A minibinder for a Trp-rich protein from Marinicella

A leucine on an exposed strand marked the centre of the site on this target, a TIGR02450 family Trp-rich protein from Marinicella. It offered the 78-residue minibinder both a hydrophobic side chain and a backbone open to hydrogen bonding. All structures and changes in binding described here were computed predictions, not measurements.

Target sequence: MTISPNKLLNSKWTAVQPVNKEKHCLITKIEFEKNGRVNHCQMQSIHSKRLFLIDWHDLKNPDKWQQGWL

Starting binder: MEFEIEKEGEGGVRFSITALPNGWIRVEVRLASGERKVAESPSVRALRRYFRSVAKSVGSAELFKQLVKSLEQVARAQ

This is the structural model for those sequences.
Amino acid sequence: MTISPNKLLNSKWTAVQPVNKEKHCLITKIEFEKNGRVNHCQMQSIHSKRLFLIDWHDLKNPDKWQQGWL
Amino acid sequence: MEFEIEKEGEGGVRFSITALPNGWIRVEVRLASGERKVAESPSVRALRRYFRSVAKSVGSAELFKQLVKSLEQVARAQ
């Protein structure tokens, strides 16, 4: 899967192995450093509204995340 | 078994790092101003970046080292 961090904001994701039944998530914040690297990537679980940070590179791992709300 | 570190860092900053189930970690940092910063993540790398931002806001490279050392301790305990 190919994804650009510039397109992550508001993108929808499904956790392959959800914790606390937090399966469907949304990227709610992404911050960049001056060099263009991602500084912070924040998700929100749709069901619980809980906010948490992720390493955006994990979105490339299909054992962890799938794009969309599946 | 839950594992937690609570310490005072450079500049009067107090912080705690708590192992949560399934490899998640919660961090809380109270700045000398009284401001409280909280984050949770399943990713040690994401929390390290968060700690770098906190340490930069205070202007303390030593605080960053203290935060990362404690984070790695909690991660190893999981």
């Amino acid at each position: 899967m190919t994804i650009s961090p510039n397109k992550l904001l508001n993108s929808k994701w499904t956790a392959v192995q959800p914790v606390n039944k937090e399966k469907h998530c949304l990227i709610t914040k992404i911050e960049f450093e001056k060099n263009g690297r991602v500084n912070h990537c924040q998700m929100q679980s749709i069901h619980s509204k809980r906010l948490f940070l992720i390493d955006w590179h994990d979105l490339k791992n299909p054992d962890k995340w799938q794009q969309g709300w599946l | 078994m839950e594992f937690e570190i609570e310490k005072e860092g450079e500049g009067g900053v107090r912080f705690s790092i708590t192992a949560l189930p399934n490899g998640w970690i919660r961090v809380e940092v109270r700045l000398a101003s009284g401001e409280r910063k909280v984050a949770e993540s399943p990713s040690v790398r994401a929390l390290r970046r968060y700690f770098r931002s906190v340490a930069k806001s205070v202007g303390s490279a030593e605080l960053f080292k203290q935060l990362v050392k404690s984070l790695e301790q909690v991660a190893r305990a999981q």

That leucine, target Leu53, formed backbone hydrogen bonds with Glu40 and Ser41 of the binder's fourth strand. The binder's first helix lay alongside, reaching target Glu33, Asn39, His40 and Asp55, while binder Trp24 rested against target Val19, Arg50 and Phe52. Each step edited the incumbent, the best binder so far, and edits were carried forward only when the variant displaced it.

Step 1, Y50H, changed a first-helix tyrosine that lay against target His40 and Leu53. The variant underperformed in silico. Histidine reached Leu53 alone, and binder Ser53 lost its hydrogen bond to target His40. The smaller, more polar ring probably covered this patch less well.

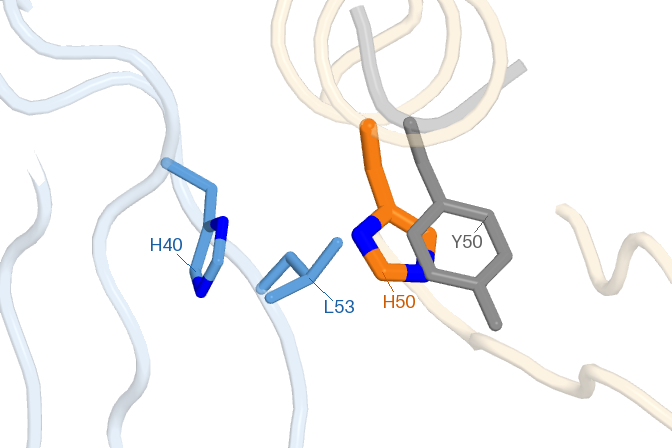
Y50H beside target His40 and Leu53, with the old side chain gray, the new one orange and target residues blue. Here and below, any dashes link polar atoms that lie close in one sampled model; the text goes by what most predictions agree on, which may be fewer bonds.

Step 2, N22H, replaced a loop asparagine that touched target Val19. The result was a better predicted binder and became the incumbent. Histidine also met Val19, perhaps giving it a broader surface. Binder Ser53 again lost its bond to target His40, so that bond appeared dispensable.

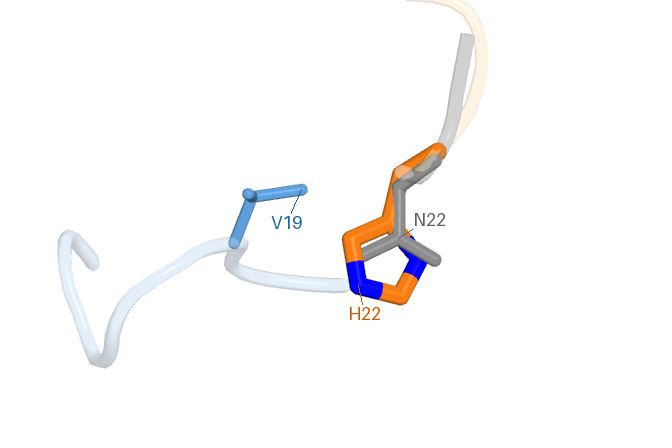
N22H beside target Val19.

Step 3 combined K37L, A46E and Q73M. Of the old residues, only Ala46 in the first helix had a steady partner, target Ile54. The edits were predicted to be severely damaging, and no reliable complex emerged. Forcing a charge against a hydrophobic side chain was a plausible cause, although A46E was never tested alone.

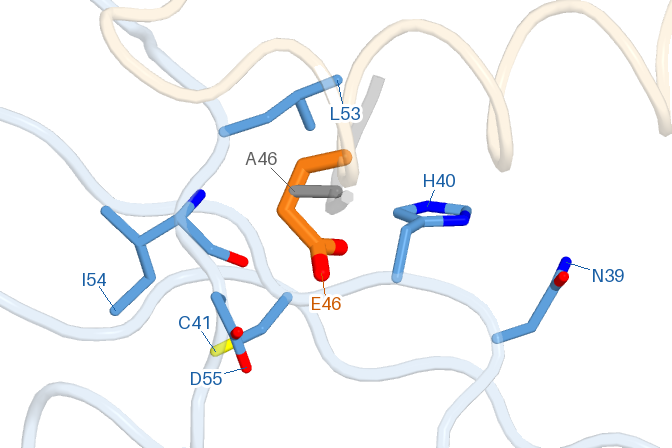
A46E near target Leu53, Ile54 and Asp55.

Step 4, E40K, reversed the charge of the strand glutamate that formed a salt bridge with target Arg50. The modelled interface deteriorated. The backbone bond to target Leu53 survived, but lysine placed a positive charge near Arg50, which also lost contact with binder Trp24. Trading attraction for repulsion was the likely cost.

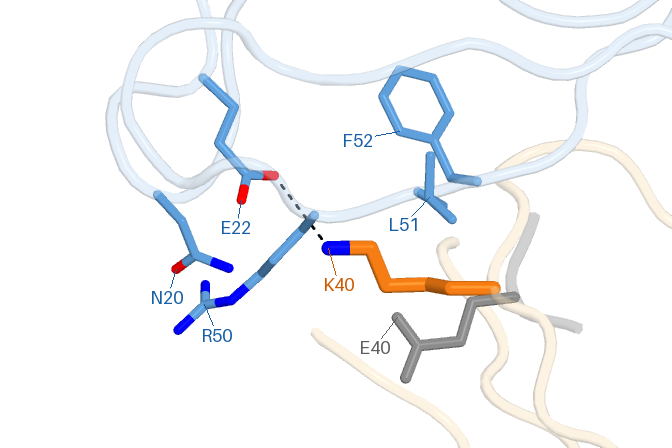
E40K near target Glu22, Arg50 and Phe52.

Step 5 brought together S41W, P42L and R45K. Binder Ser41 had nestled against target Leu53 and bonded to its backbone, loop residue Pro42 had grazed it, and helix residue Arg45 had paired with target Asp55. The variant was a far poorer predicted binder and could not be placed with confidence. Tryptophan may have crowded the paired strands, but its share of the effect was unresolved.

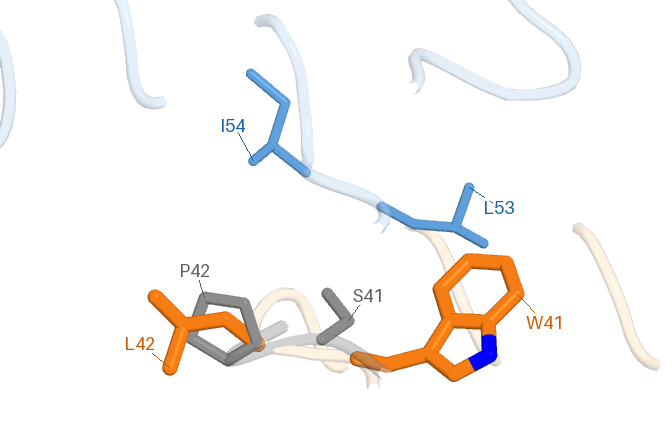
S41W and P42L overlaid on the earlier pose, near target Leu53 and Ile54.

Step 6 made E40R, R45Y and R49K, at residues salt-bridged to target Arg50, Asp55 and Glu33, respectively. The set was predicted to be tolerated, with no clear change, and the incumbent stayed. Arg40 kept only the backbone bond to target Leu53, Tyr45 leaned on Asp55, and Lys49 still paired with Glu33. The binder also shed a like-charge approach to target Arg37 and gained contacts through Ala46 and Ser53, which may have offset the lost bridges and reduced packing at Trp24 and Ala39.

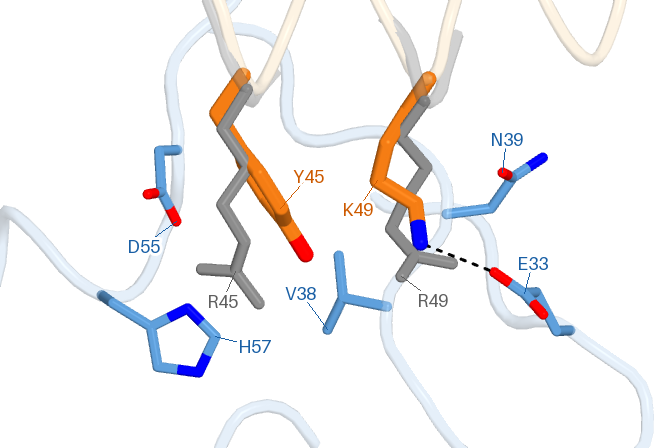
R49K and R45Y near target Glu33, Asn39 and Asp55.

Step 7 tested R45K alone, at the helix arginine paired with target Asp55. It was predicted to impair binding. Lysine preserved the salt bridge, so the contacts did not explain the decline.

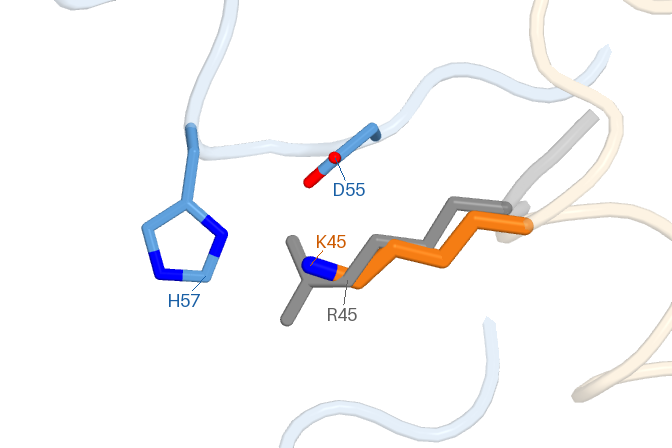
R45K beside target Asp55 and His57.

Step 8, Y50Q, returned to the tyrosine covering target His40 and Leu53. The modelled interface deteriorated sharply, leaving no dependable binding arrangement. Together with the milder loss for histidine, this suggested that the patch favored a large aromatic ring over a flexible polar chain.

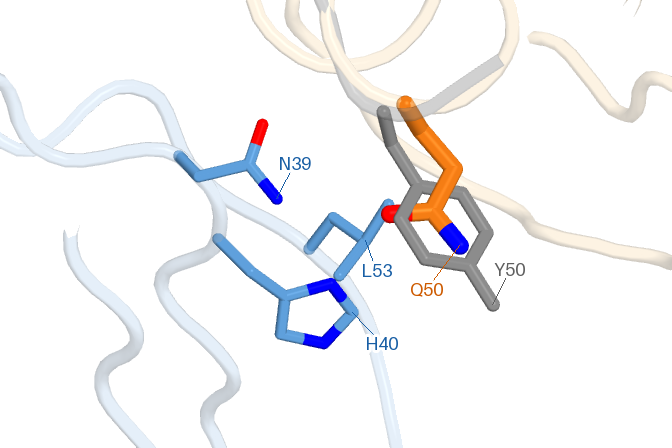
Y50Q near target Asn39, His40 and Leu53.

Step 9 combined P42A, R45Q and L47I. Binder Pro42 and Leu47 had only brushed target Leu53, whereas Arg45 had bridged to target Asp55. The variant underperformed heavily in silico. Gln45 scarcely reached Asp55, Ala42 and Ile47 had no steady partners, and binder Arg49 lost its bridge to target Glu33. Weaker charge pairing along the helix probably contributed, though no single edit could be blamed.

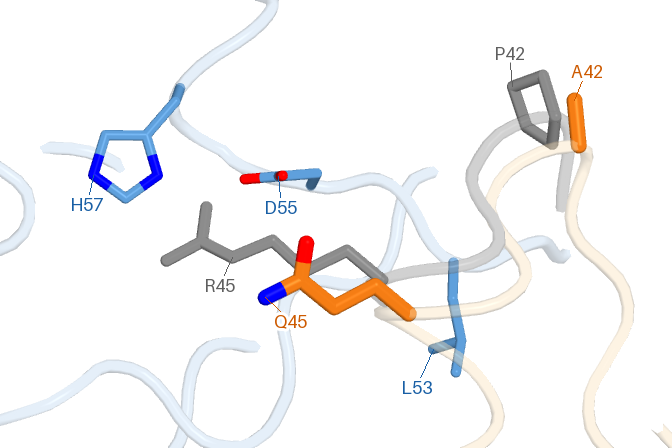
R45Q and P42A near target Leu53, Asp55 and His57.

Step 10, E40Q, neutralized the glutamate facing target Arg50. This gave a poorer predicted binder. Glutamine kept the backbone bond, hydrogen-bonded to Arg50 and lay against both it and target Phe52, while binder Ala46 replaced Ala39 against target Leu53. These neutral contacts apparently did not make up for the salt bridge.

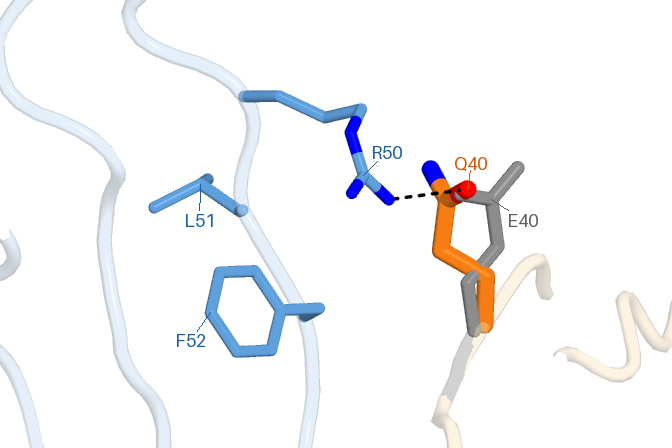
E40Q beside target Arg50, Leu51 and Phe52.

Step 11, S41Y, enlarged the strand serine bonded to the backbone of target Leu53. The edit was predicted to be highly damaging, and the binder found no convincing position. A tyrosine ring probably could not fit where the short hydroxyl side chain had reached the backbone.

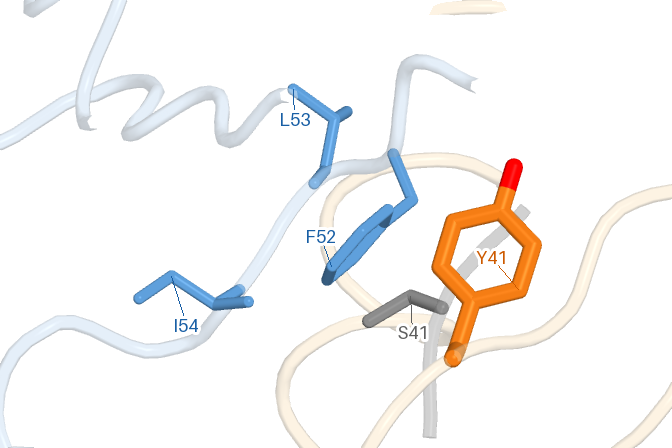
S41Y near target Phe52, Leu53 and Ile54.

Step 12 made W24Y, E40D and Y50D. Binder Trp24, on the third strand, had rested on target Arg50 and Phe52, Glu40 had paired with that arginine, and Tyr50 had covered target His40 and Leu53. The set was predicted to impair binding greatly, with no trustworthy complex. Losing the ring at position 50 may have been enough, as in step 8, so the effects of the other edits remained unknown.

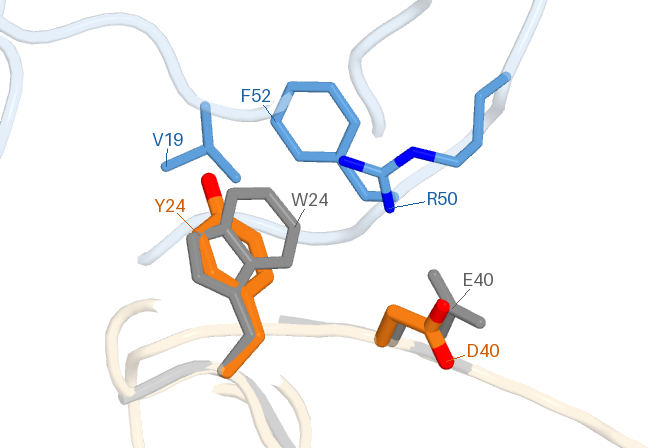
W24Y and E40D overlaid on the earlier pose, near target Val19, Arg50 and Phe52.

Step 13 introduced E4T, S16A and F51A in the first strand, second strand and first helix, where none of the old residues steadily touched the target. The variant outperformed the incumbent in silico and replaced it. The new residues made no steady contacts either, but binder Ser53 regained its bond to target His40, and binder Arg49 left target Asn39. An indirect adjustment of the fold was possible, although the contacts did not establish a cause or single out an edit.

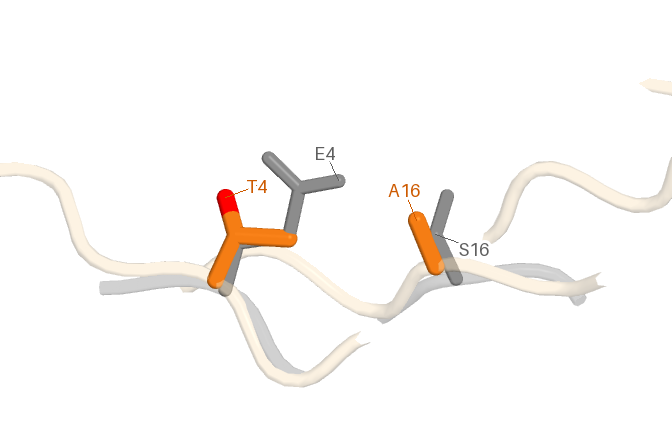
E4T and S16A, with no target residue close enough to be drawn.

Step 14, G23N, added a side chain to a third-strand glycine with no steady target partner. It was predicted to be neutral and was not kept. Asparagine likewise made no lasting contact, which probably explained the lack of effect.

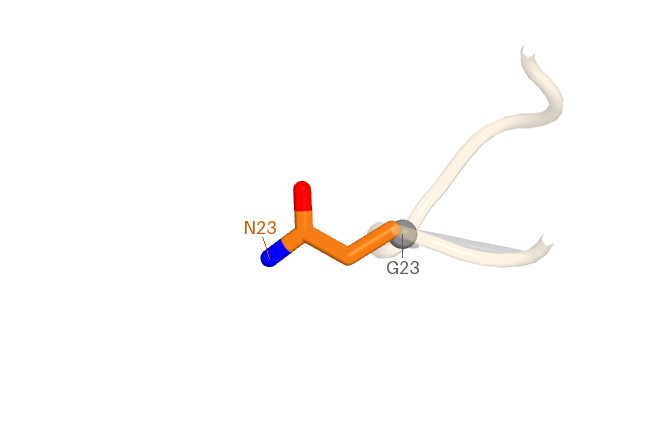
G23N, with no target residue within drawing range.

Step 15 repeated S41Y on the new incumbent, where the serine still bonded to target Leu53. Once more the variant was a much poorer predicted binder, without a credible placement. The apparent lack of room had persisted despite the edits elsewhere.

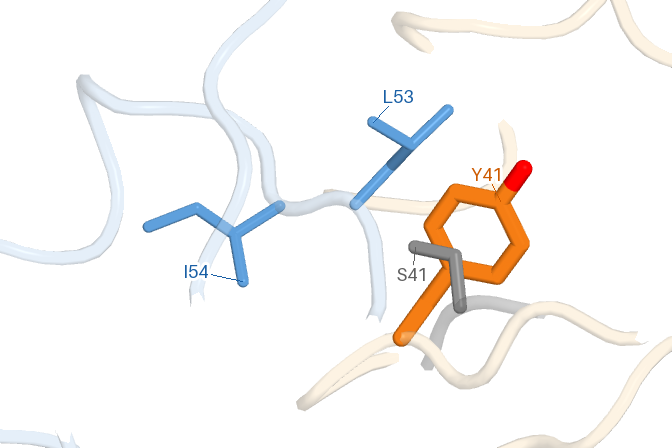
S41Y beside target Leu53 and Ile54.

Step 16 combined S41L, S43K and S53Q. These binder serines had, respectively, bonded to target Leu53, skimmed target Asp55 and Asp58, and bonded to target Asn39 and His40. The modelled interface deteriorated severely, and the binder's position became uncertain. Bulk at position 41 was again a suspect, but either accompanying edit could also have been responsible.

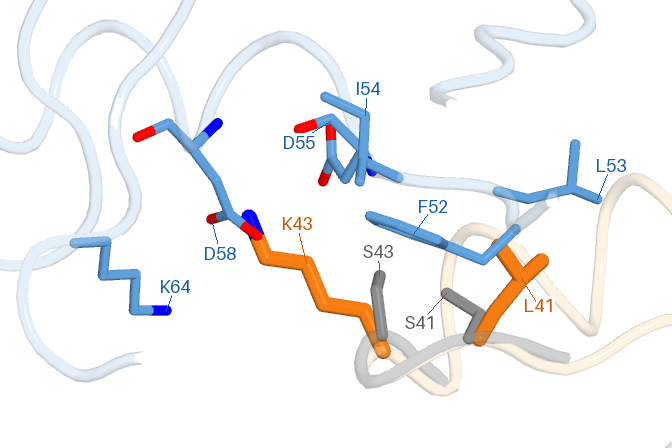
S41L and S43K overlaid on the earlier pose, near target Leu53, Asp55, Asp58 and Lys64.

Step 17 isolated S43K, at the loop serine lightly touching target Asp55 and Asp58. It underperformed by a wide margin in silico and yielded no reliable complex, despite the neighboring acids. The serine's slight contacts did not explain this, although crowding or repulsion from target Lys64 was conceivable.

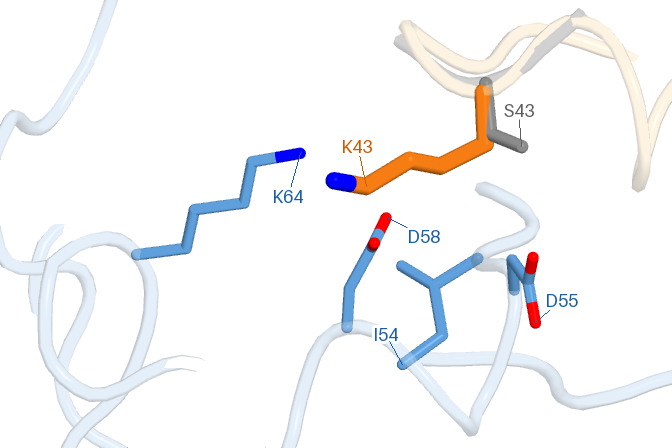
S43K overlaid on the earlier pose, near target Asp55, Asp58 and Lys64.

The best design overall came from step 13 and carried E4T, S16A, N22H and F51A. It was a far better predicted binder than the start, with a confidently modelled interface.

Final binder: MEFTIEKEGEGGVRFAITALPHGWIRVEVRLASGERKVAESPSVRALRRYARSVAKSVGSAELFKQLVKSLEQVARAQ

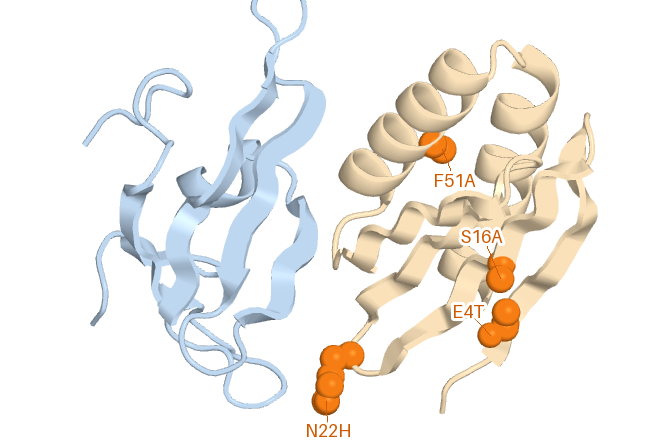
The final complex, with the target pale blue, the binder pale orange and side chains that differ from the start as orange spheres.

The predictions favored a binder strand paired with the backbone of target Leu53, with a small serine at position 41 and a glutamate at 40 facing target Arg50. They also favored a large aromatic at binder position 50, over target His40 and Leu53, and arginine rather than lysine at 45, opposite target Asp55. Histidine was preferred to asparagine at 22, against target Val19. The best design retained Trp24 on target Arg50 and Phe52, small alanines at 39 and 46 on target Leu53 and Ile54, Arg49 and Arg52 paired with target Glu33, and Ser53 bonded to target Asn39 and His40, though none of these was varied alone.

The predictions argued against bulk at binder position 41, lysine at 43, smaller polar residues at 50, and removing the acid at 40 as a lone edit. The predicted gains came from a peripheral loop and from positions outside the interface, with the central side chains left intact.